# An antibody Fv against a TusA family sulfurtransferase

The starting design is an antibody Fv that sits across a helix and the neighbouring strands of a TusA family sulfurtransferase from Sulfolobales. None of these binders was made or assayed, so structures and binding effects alike are predictions.

Target: MPQTFTLDLRGKSCDEFMVEISKVLVAMKPGDVLSLTADSDRILCTHQLLKNAPRYLFKGDVVGDHAEITIRRIR

Starting design: VH: QVQLQESGPGLVKPSQTLSLTCSFSGFSLSSKRIGVGWIRQPSGKGLEWLAYINYKDKKGYNPSLKSRLTISKDTSKNQVSLKITSVTAADTAVYFCARDVNRIYFYWGQGTLVTVSS VL: DIQMTQSTSSLSASVGDRVTITCRASQRIGDYLAWYQQKPGKAVKLLIYYANTDKSGVPSRFSGSGSGTDYTLTISSLQQEDFATYFCQQTRNLPLTFGQGTKLEIK

In silico complex, binder last:
Amino acid sequence: MPQTFTLDLRGKSCDEFMVEISKVLVAMKPGDVLSLTADSDRILCTHQLLKNAPRYLFKGDVVGDHAEITIRRIR
Amino acid sequence: QVQLQESGPGLVKPSQTLSLTCSFSGFSLSSKRIGVGWIRQPSGKGLEWLAYINYKDKKGYNPSLKSRLTISKDTSKNQVSLKITSVTAADTAVYFCARDVNRIYFYWGQGTLVTVSS
Amino acid sequence: DIQMTQSTSSLSASVGDRVTITCRASQRIGDYLAWYQQKPGKAVKLLIYYANTDKSGVPSRFSGSGSGTDYTLTISSLQQEDFATYFCQQTRNLPLTFGQGTKLEIK
Repeated sequence: MPQTFTLDLRGKSCDEFMVEISKVLVAMKPGDVLSLTADSDRILCTHQLLKNAPRYLFKGDVVGDHAEITIRRIR
Repeated sequence: QVQLQESGPGLVKPSQTLSLTCSFSGFSLSSKRIGVGWIRQPSGKGLEWLAYINYKDKKGYNPSLKSRLTISKDTSKNQVSLKITSVTAADTAVYFCARDVNRIYFYWGQGTLVTVSS
Repeated sequence: DIQMTQSTSSLSASVGDRVTITCRASQRIGDYLAWYQQKPGKAVKLLIYYANTDKSGVPSRFSGSGSGTDYTLTISSLQQEDFATYFCQQTRNLPLTFGQGTKLEIK
């Protein structure tokens, strides 16, 4: 059964943000989702982390004063 | 919910200054790496980027129009303004403001038509 | 300045068709490419950013691909509400520039 992980990483630097996400990504199974709240500019950090990791796809929107990002493991 | 709305004069005479205001809600220009940009579209034509301003008051202008453009913000009113001096018929267009994050326009206003009568 | 070219200004397709819209940059822009949808009388909508990343809430039938200078927006099964004009935008360098648009007409 797919599991959803949830993190609020507002206020983290790009480096801290990528470290925290990576801890969860390595634990995810195919079908799992990571749901994030982050500062708005972290859509770039998410892209940089995942652009060469095709087993993960992310979607994001900038909502209010923050970003809401979901990362799904597809393989 | 993020919303943006443009307002402008509708009609402007050649050689005058066009003043546009973008009023927005659902976000603040005090947020990190958030900005507002202006884009225009002449009738039946493509989109032309004009300018942006961000939360740190960093500004960028389209170089082909830079001498005529001034962008400013009023963070407390949630407004961004654009002025275009010395307008001609070539400035007739629909003018859009849009929320800029990392040079990507996540949300747009519906646009306001400005006609420069000659 | 980076010029963005959409070689097809309009195309016609039927509901259910797979449609591709292409965009070419005058120099390499990597994955710094966005796609927008414009309908008359409505706000422009962001569909895809970073060449192939979906904005949240965009129907799964929309996908982006490409890198370097050549990019494609694909609609896998065209719907009636997809009648619109589609623009690409490079996000790599200032000034930000758009393709001239591809109008998609449904027959």

Numbering is sequential along each chain. CDR-H1 meets target Ser40, Asp41 and Asp65, while CDR-H3 covers target Ile43 and Val62. VL lies against Leu44, His47 and Gln48 on the target helix and follows the strand from Phe58 to Asp61. Each variant is built from, and compared with, the best design so far.

## VH K32S

VH K32S is predicted to boost binding and is carried forward. In CDR-H1, Lys32 holds a positive charge near target Arg42. Serine removes that charge, rests against target Asp65 and hydrogen-bonds through its backbone to target Ser40. Relief of the repulsion probably contributes.

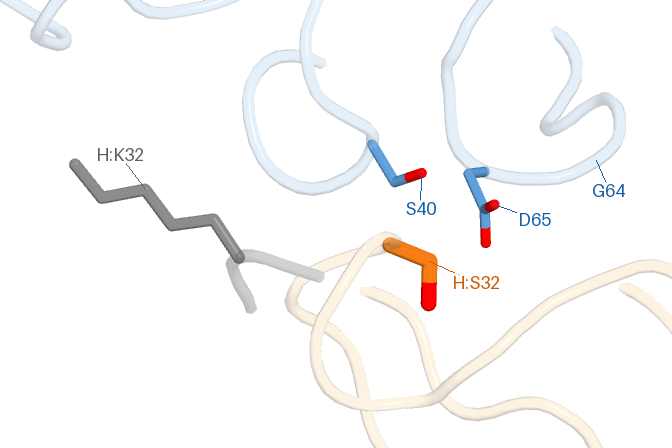
VH K32S, with the old side chain in gray overlaid on the new pose, the new one in orange, and target Ser40, Gly64 and Asp65 in blue. Throughout, dashed lines are the polar contacts of just the one model drawn; the description keeps to bonds found in a majority of the models.

## VH S31T + R33K + G60D + VL D54L

These mutations are predicted to diminish binding. VH Arg33 forms salt bridges with target Asp39 and Asp41, whereas lysine only grazes Asp39, a plausible cost. VH Thr31 and VL Leu54 keep their respective contacts with target Asp65 and Lys59, and VH position 60 has no steady contact either way.

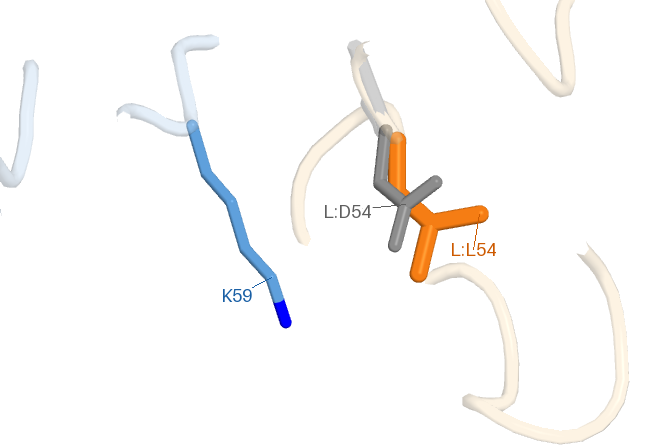
VL D54L beside target Lys59.

## VL Y50N

VL Y50N is predicted to be severely damaging. The CDR-L2 tyrosine lies across Ile43, Leu44 and His47 on the target helix. Small, polar asparagine is unlikely to cover that largely hydrophobic patch, though the variant cannot be placed reliably.

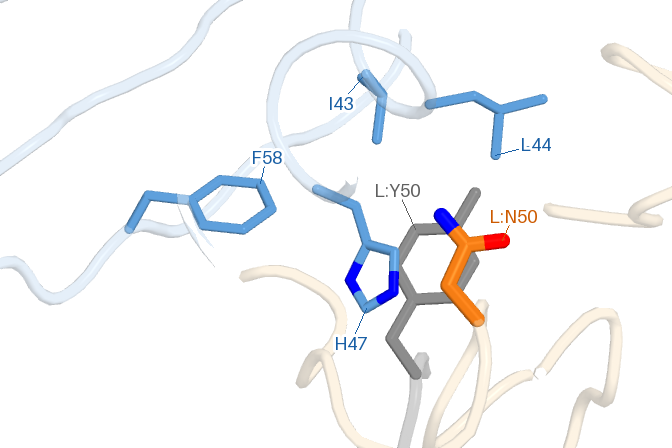
VL Y50N with target Ile43, Leu44, His47 and Phe58.

## VL T53E

VL T53E is predicted to bind far worse. Thr53 in CDR-L2 rests on target Phe58. Glutamate keeps that contact and adds a hydrogen bond to target His47, so the contacts do not explain the loss. Partly burying a carboxylate may cost more than the bond returns.

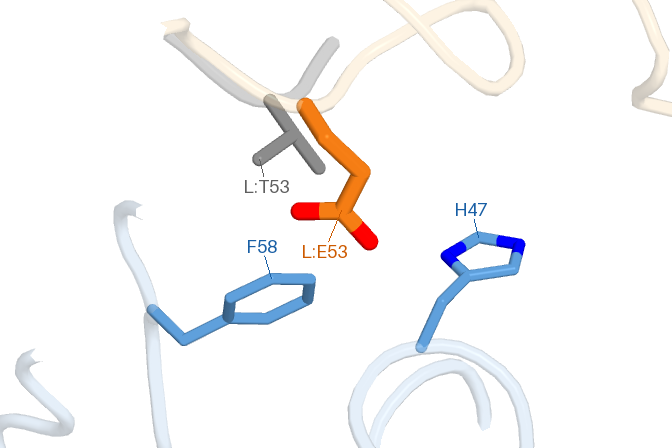
VL T53E with target His47 and Phe58.

## VH N102K

VH N102K is predicted to be damaging. Asn102 in CDR-H3 skims target Asp41, Ile43 and Leu44. Lysine presses more closely on Asp41 and Leu44 but forms no salt bridge, perhaps leaving its charge poorly compensated.

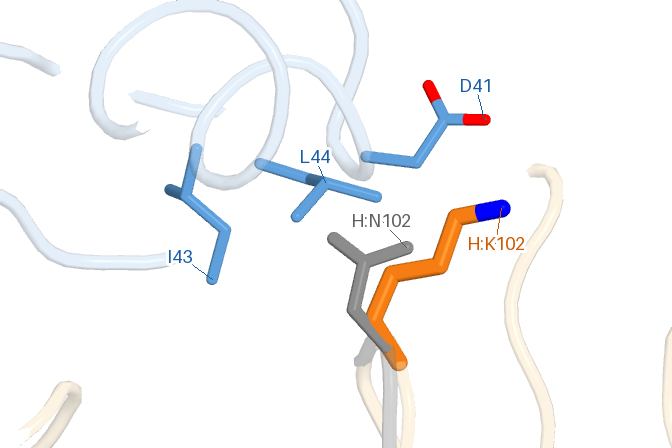
VH N102K with target Asp41, Ile43 and Leu44.

## VH R33K + Y105F + VL Y32F + D54L

This variant is predicted to bind worse. VH Lys33 loses the salt bridges to target Asp39 and Asp41, VL Phe32 gives up a light touch on the helix, and VL Leu54 only brushes target Lys59 and Gly60. VH position 105 has no steady contact with either ring. The cost cannot be assigned to one mutation.

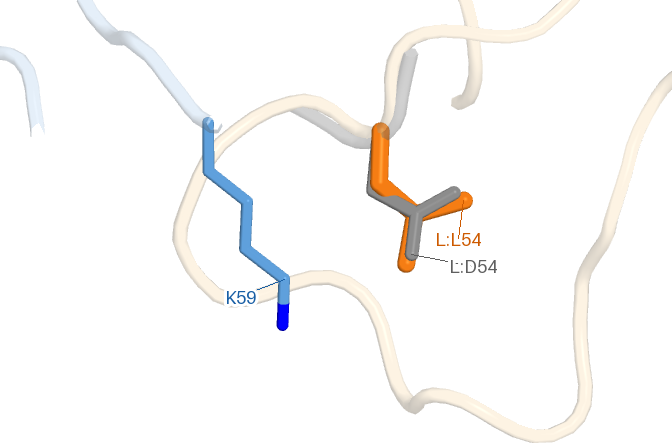
VL D54L near target Lys59.

## VH R99I + VL D31E + Y49F + S56Y

This combination is predicted to be advantageous and becomes the best design so far. VL Tyr56 in CDR-L2 keeps the backbone hydrogen bond to target Gly60, spreads over Lys59 to Asp61 and Glu68 to Thr70, and hydrogen-bonds to Ile69 and Thr70. In the framework, VL Phe49 loses the hydroxyl's bond to target Gly60 but still covers Ile43 and Phe58.

VH Ile99 lets go of target Val62 and Gly64, and VL Glu31 loses the hydrogen bond to target His47. Elsewhere, VH Tyr55 and Asn102 gain hydrogen bonds while CDR-H1 loses some. The tyrosine's broad footprint may help, but it is not tested alone.

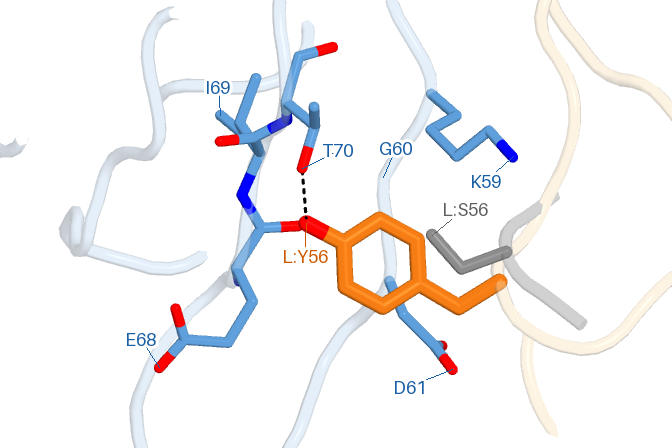
VL S56Y with target Lys59 to Asp61 and Glu68 to Thr70.

## VH S32R + VL F49Y + K55A + Y56S

Together these are predicted to diminish binding sharply. VL K55A removes a salt bridge to target Asp61, and VL Ser56 touches only Asp61 in place of the tyrosine's wide patch. VH Arg32 returns a positive charge to a site where removing one helped. VL Tyr49 regains its bond to target Gly60, apparently without making up the difference.

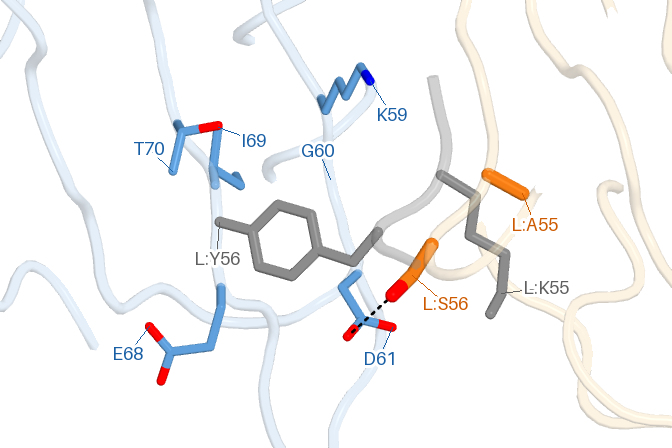
VL Y56S + K55A with target Lys59 to Asp61 and Glu68 to Thr70.

## VH F27S + VL Y32T + Y50V + D54E

This set is predicted to be damaging. VL Val50 retains target His47 but loses Ile43, Leu44 and Phe58, and VL Thr32 leaves His47. VH Ser27 trades packing against target Val62 and Gly64 for a hydrogen bond to the Gly64 backbone. VL Glu54 gains a salt bridge to target Lys59, but the lost aromatic coverage probably outweighs it.

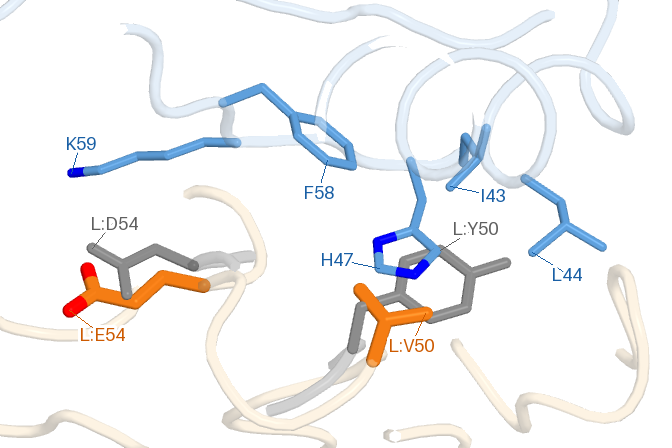
VL Y50V + D54E with target Ile43, Leu44, His47, Phe58 and Lys59.

## VH G26T + VL Y32R + D54I + Y56K

This variant is predicted to bind much worse. VL Lys56 pairs with target Glu68 but no longer reaches Ile69 or Thr70, and VL Ile54 loses the backbone bond to target Gly60. VL Arg32 swaps ring packing on target His47 for a hydrogen bond, and VH Thr26 drops a faint contact with target Gly64. The new polar contacts seem poor compensation.

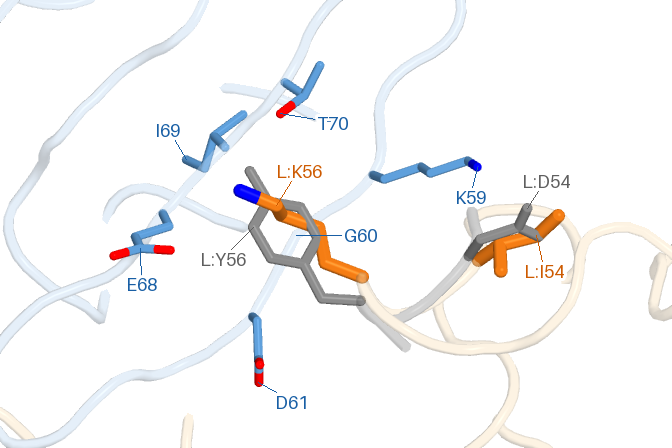
VL Y56K + D54I with target Lys59 to Asp61 and Glu68 to Thr70.

## VL E31D

VL E31D is predicted to be tolerated, with essentially no change, and Glu31 stays. The shorter CDR-L1 side chain recovers its hydrogen bond to target His47, while VL Tyr32 shifts from His47 to Gln48 and VL Tyr50 leaves target Phe58. Gains and losses may cancel.

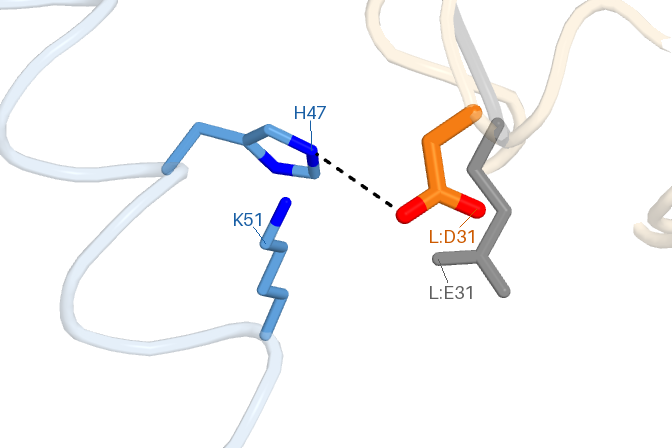
VL E31D with target His47 and Lys51.

## VH R33A + I34L + Y55F + N102Y

These mutations are predicted to be strongly damaging. VH Ala33 cannot form the salt bridge to target Asp41, and VH Phe55 in CDR-H2 lacks the hydroxyl that bonded to it. VH Tyr102 still touches target Leu44 but loses the bond to its backbone. VH Leu34 settles closer to target Val62, which seems too little to offset these polar losses.

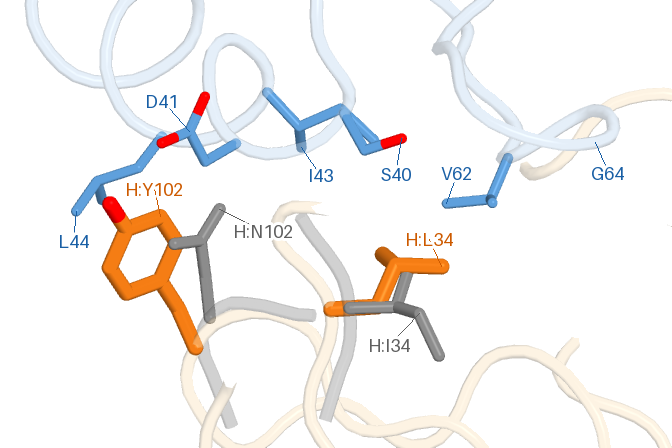
VH N102Y + I34L with target Ser40, Asp41, Leu44 and Val62.

## VH R33K + V101I + VL D54N + Y56V

This combination is predicted to diminish binding greatly. VL Val56 cannot reach target Glu68 to Thr70, and VL Asn54 loses the backbone bond to target Gly60. VH Lys33 pairs with target Asp39 instead of Asp41, while VH Ile101 adds target Ser40 to its Val62 contact. A looser hold on the strands may account for part of the drop.

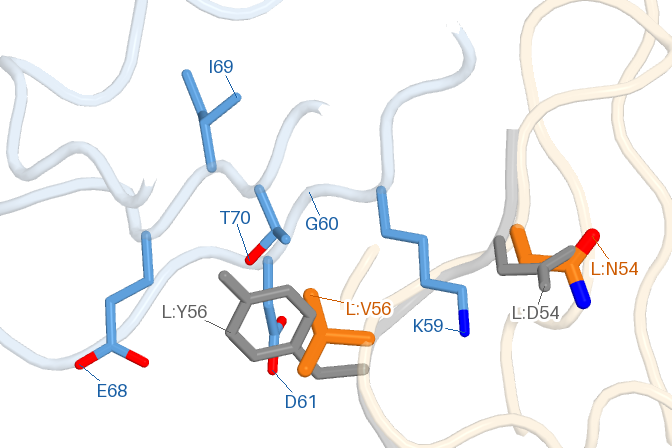
VL Y56V + D54N with target Lys59 to Asp61 and Glu68 to Thr70.

## VL D54L

Alone, VL D54L is predicted to bind worse. The backbone bond to target Gly60 survives, so the contacts offer no explanation. The aspartate may provide longer-range attraction to nearby target Lys59, which leucine cannot.

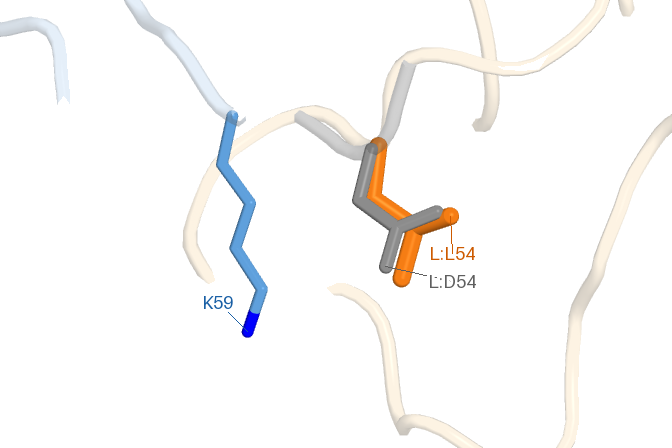
VL D54L next to target Lys59.

## VH G26L + I34E + N102S + VL Y32I

This set is predicted to be very damaging. Beforehand, VH Asn102 bonds to the backbone of target Leu44, VL Tyr32 leans on target His47, and VH Gly26 and Ile34 make only glancing contacts. The variant's placement is too uncertain to show what replaces them.

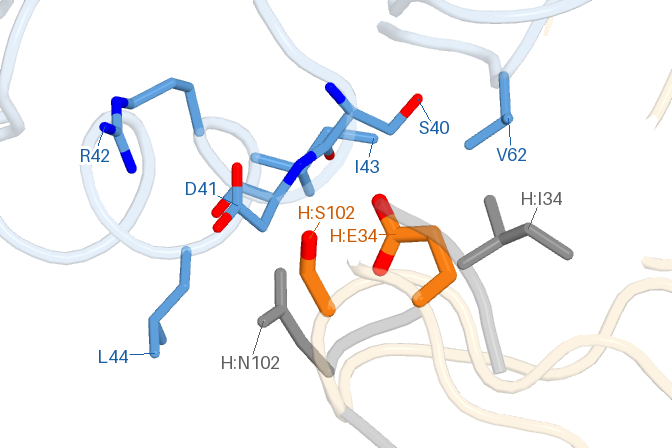
VH N102S + I34E overlaid on the earlier design's pose, with target Ser40 to Leu44 and Val62.

## VH I34E + I99R + VL Y56S

These mutations are predicted to boost binding, and all are carried forward. VH Glu34 lies against target Asp41 despite the like charge, where isoleucine only skimmed Ser40 and Val62. VH Arg99 now brushes those two residues. VL Ser56 gives up the tyrosine's footprint but bonds to target Gly60 through both backbone and side chain.

The gain is hard to read from these contacts. It may come from CDR-H1 reseating, since VH Ser28 and Ser31 now bond to target Asp65, and the VH Arg33 backbone to target Ser40.

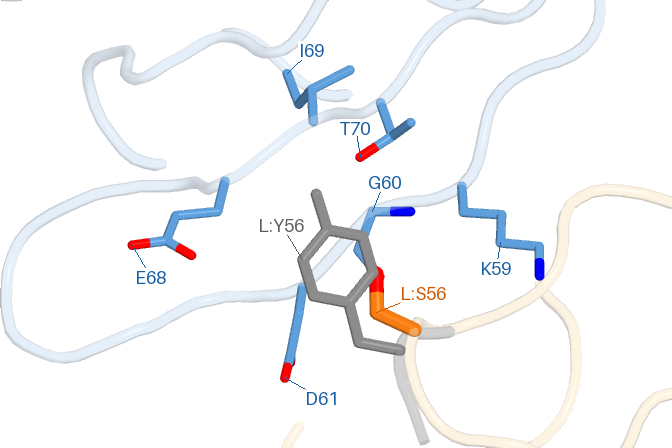
VL Y56S with target Lys59 to Asp61 and Glu68 to Thr70.

## VH R33E + F106G + Y107V

This variant is predicted to bind far worse. No dependable pose emerges, but VH R33E reverses the charge that paired with target Asp39 and Asp41. The CDR-H3 mutations also strip away the rings covering target Asp61 and Val62, along with the tyrosine's hydrogen bonds. Either loss could be costly.

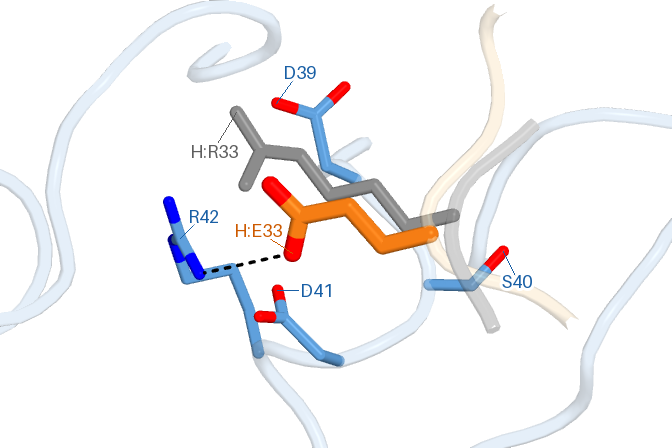
VH R33E with target Asp39 to Arg42.

## VH E34I + VL D54L + K55H

These changes are predicted to diminish binding steeply. VL His55 replaces the salt bridge to target Asp61 with a hydrogen bond. VL Leu54 keeps its contacts, although it was unfavorable alone. VH Ile34 leaves target Asp41, and VH Arg33 and Asn102 lose their bonds to target Ser40 and Leu44, so both chains may contribute.

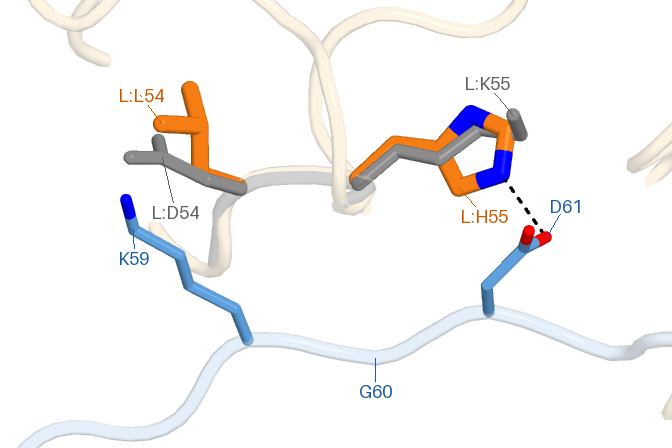
VL D54L + K55H with target Lys59, Gly60 and Asp61.

## The final design and what the target wants

The best design overall comes from VH I34E + I99R + VL Y56S and is predicted to bind far better than the start. Its net mutations are VH K32S + I34E + VL D31E + Y49F.

Final design: VH: QVQLQESGPGLVKPSQTLSLTCSFSGFSLSSSREGVGWIRQPSGKGLEWLAYINYKDKKGYNPSLKSRLTISKDTSKNQVSLKITSVTAADTAVYFCARDVNRIYFYWGQGTLVTVSS VL: DIQMTQSTSSLSASVGDRVTITCRASQRIGEYLAWYQQKPGKAVKLLIFYANTDKSGVPSRFSGSGSGTDYTLTISSLQQEDFATYFCQQTRNLPLTFGQGTKLEIK

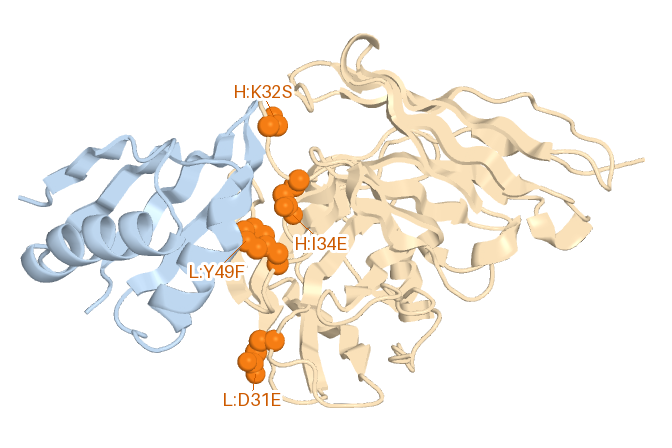
The final complex, with the target pale blue, the binder pale orange and side chains that differ from the start as orange spheres.

The predictions favor an aromatic centre flanked by charge pairs. VL Phe49 and Tyr50 cover target Ile43, Leu44, His47 and Phe58, while VH Val101, Phe106 and Tyr107 surround target Val62. VH Arg33 pairs with target Asp39 and Asp41, and VL Lys55 with target Asp61. Of these binder residues, only Tyr50 is tested alone.

Around them, the predictions favor compact polar side chains: VH Ser32 and Asn102, and VL Thr53 and Asp54. VL position 31 accepts either acid. Context matters for VH Glu34 and for serine or tyrosine at VL position 56, each of which appears in both better and worse variants.

They disfavor a positive charge at VH position 32, lysine at VH position 102, glutamate at VL position 53, leucine at VL position 54, and loss of the central rings or flanking salt bridges.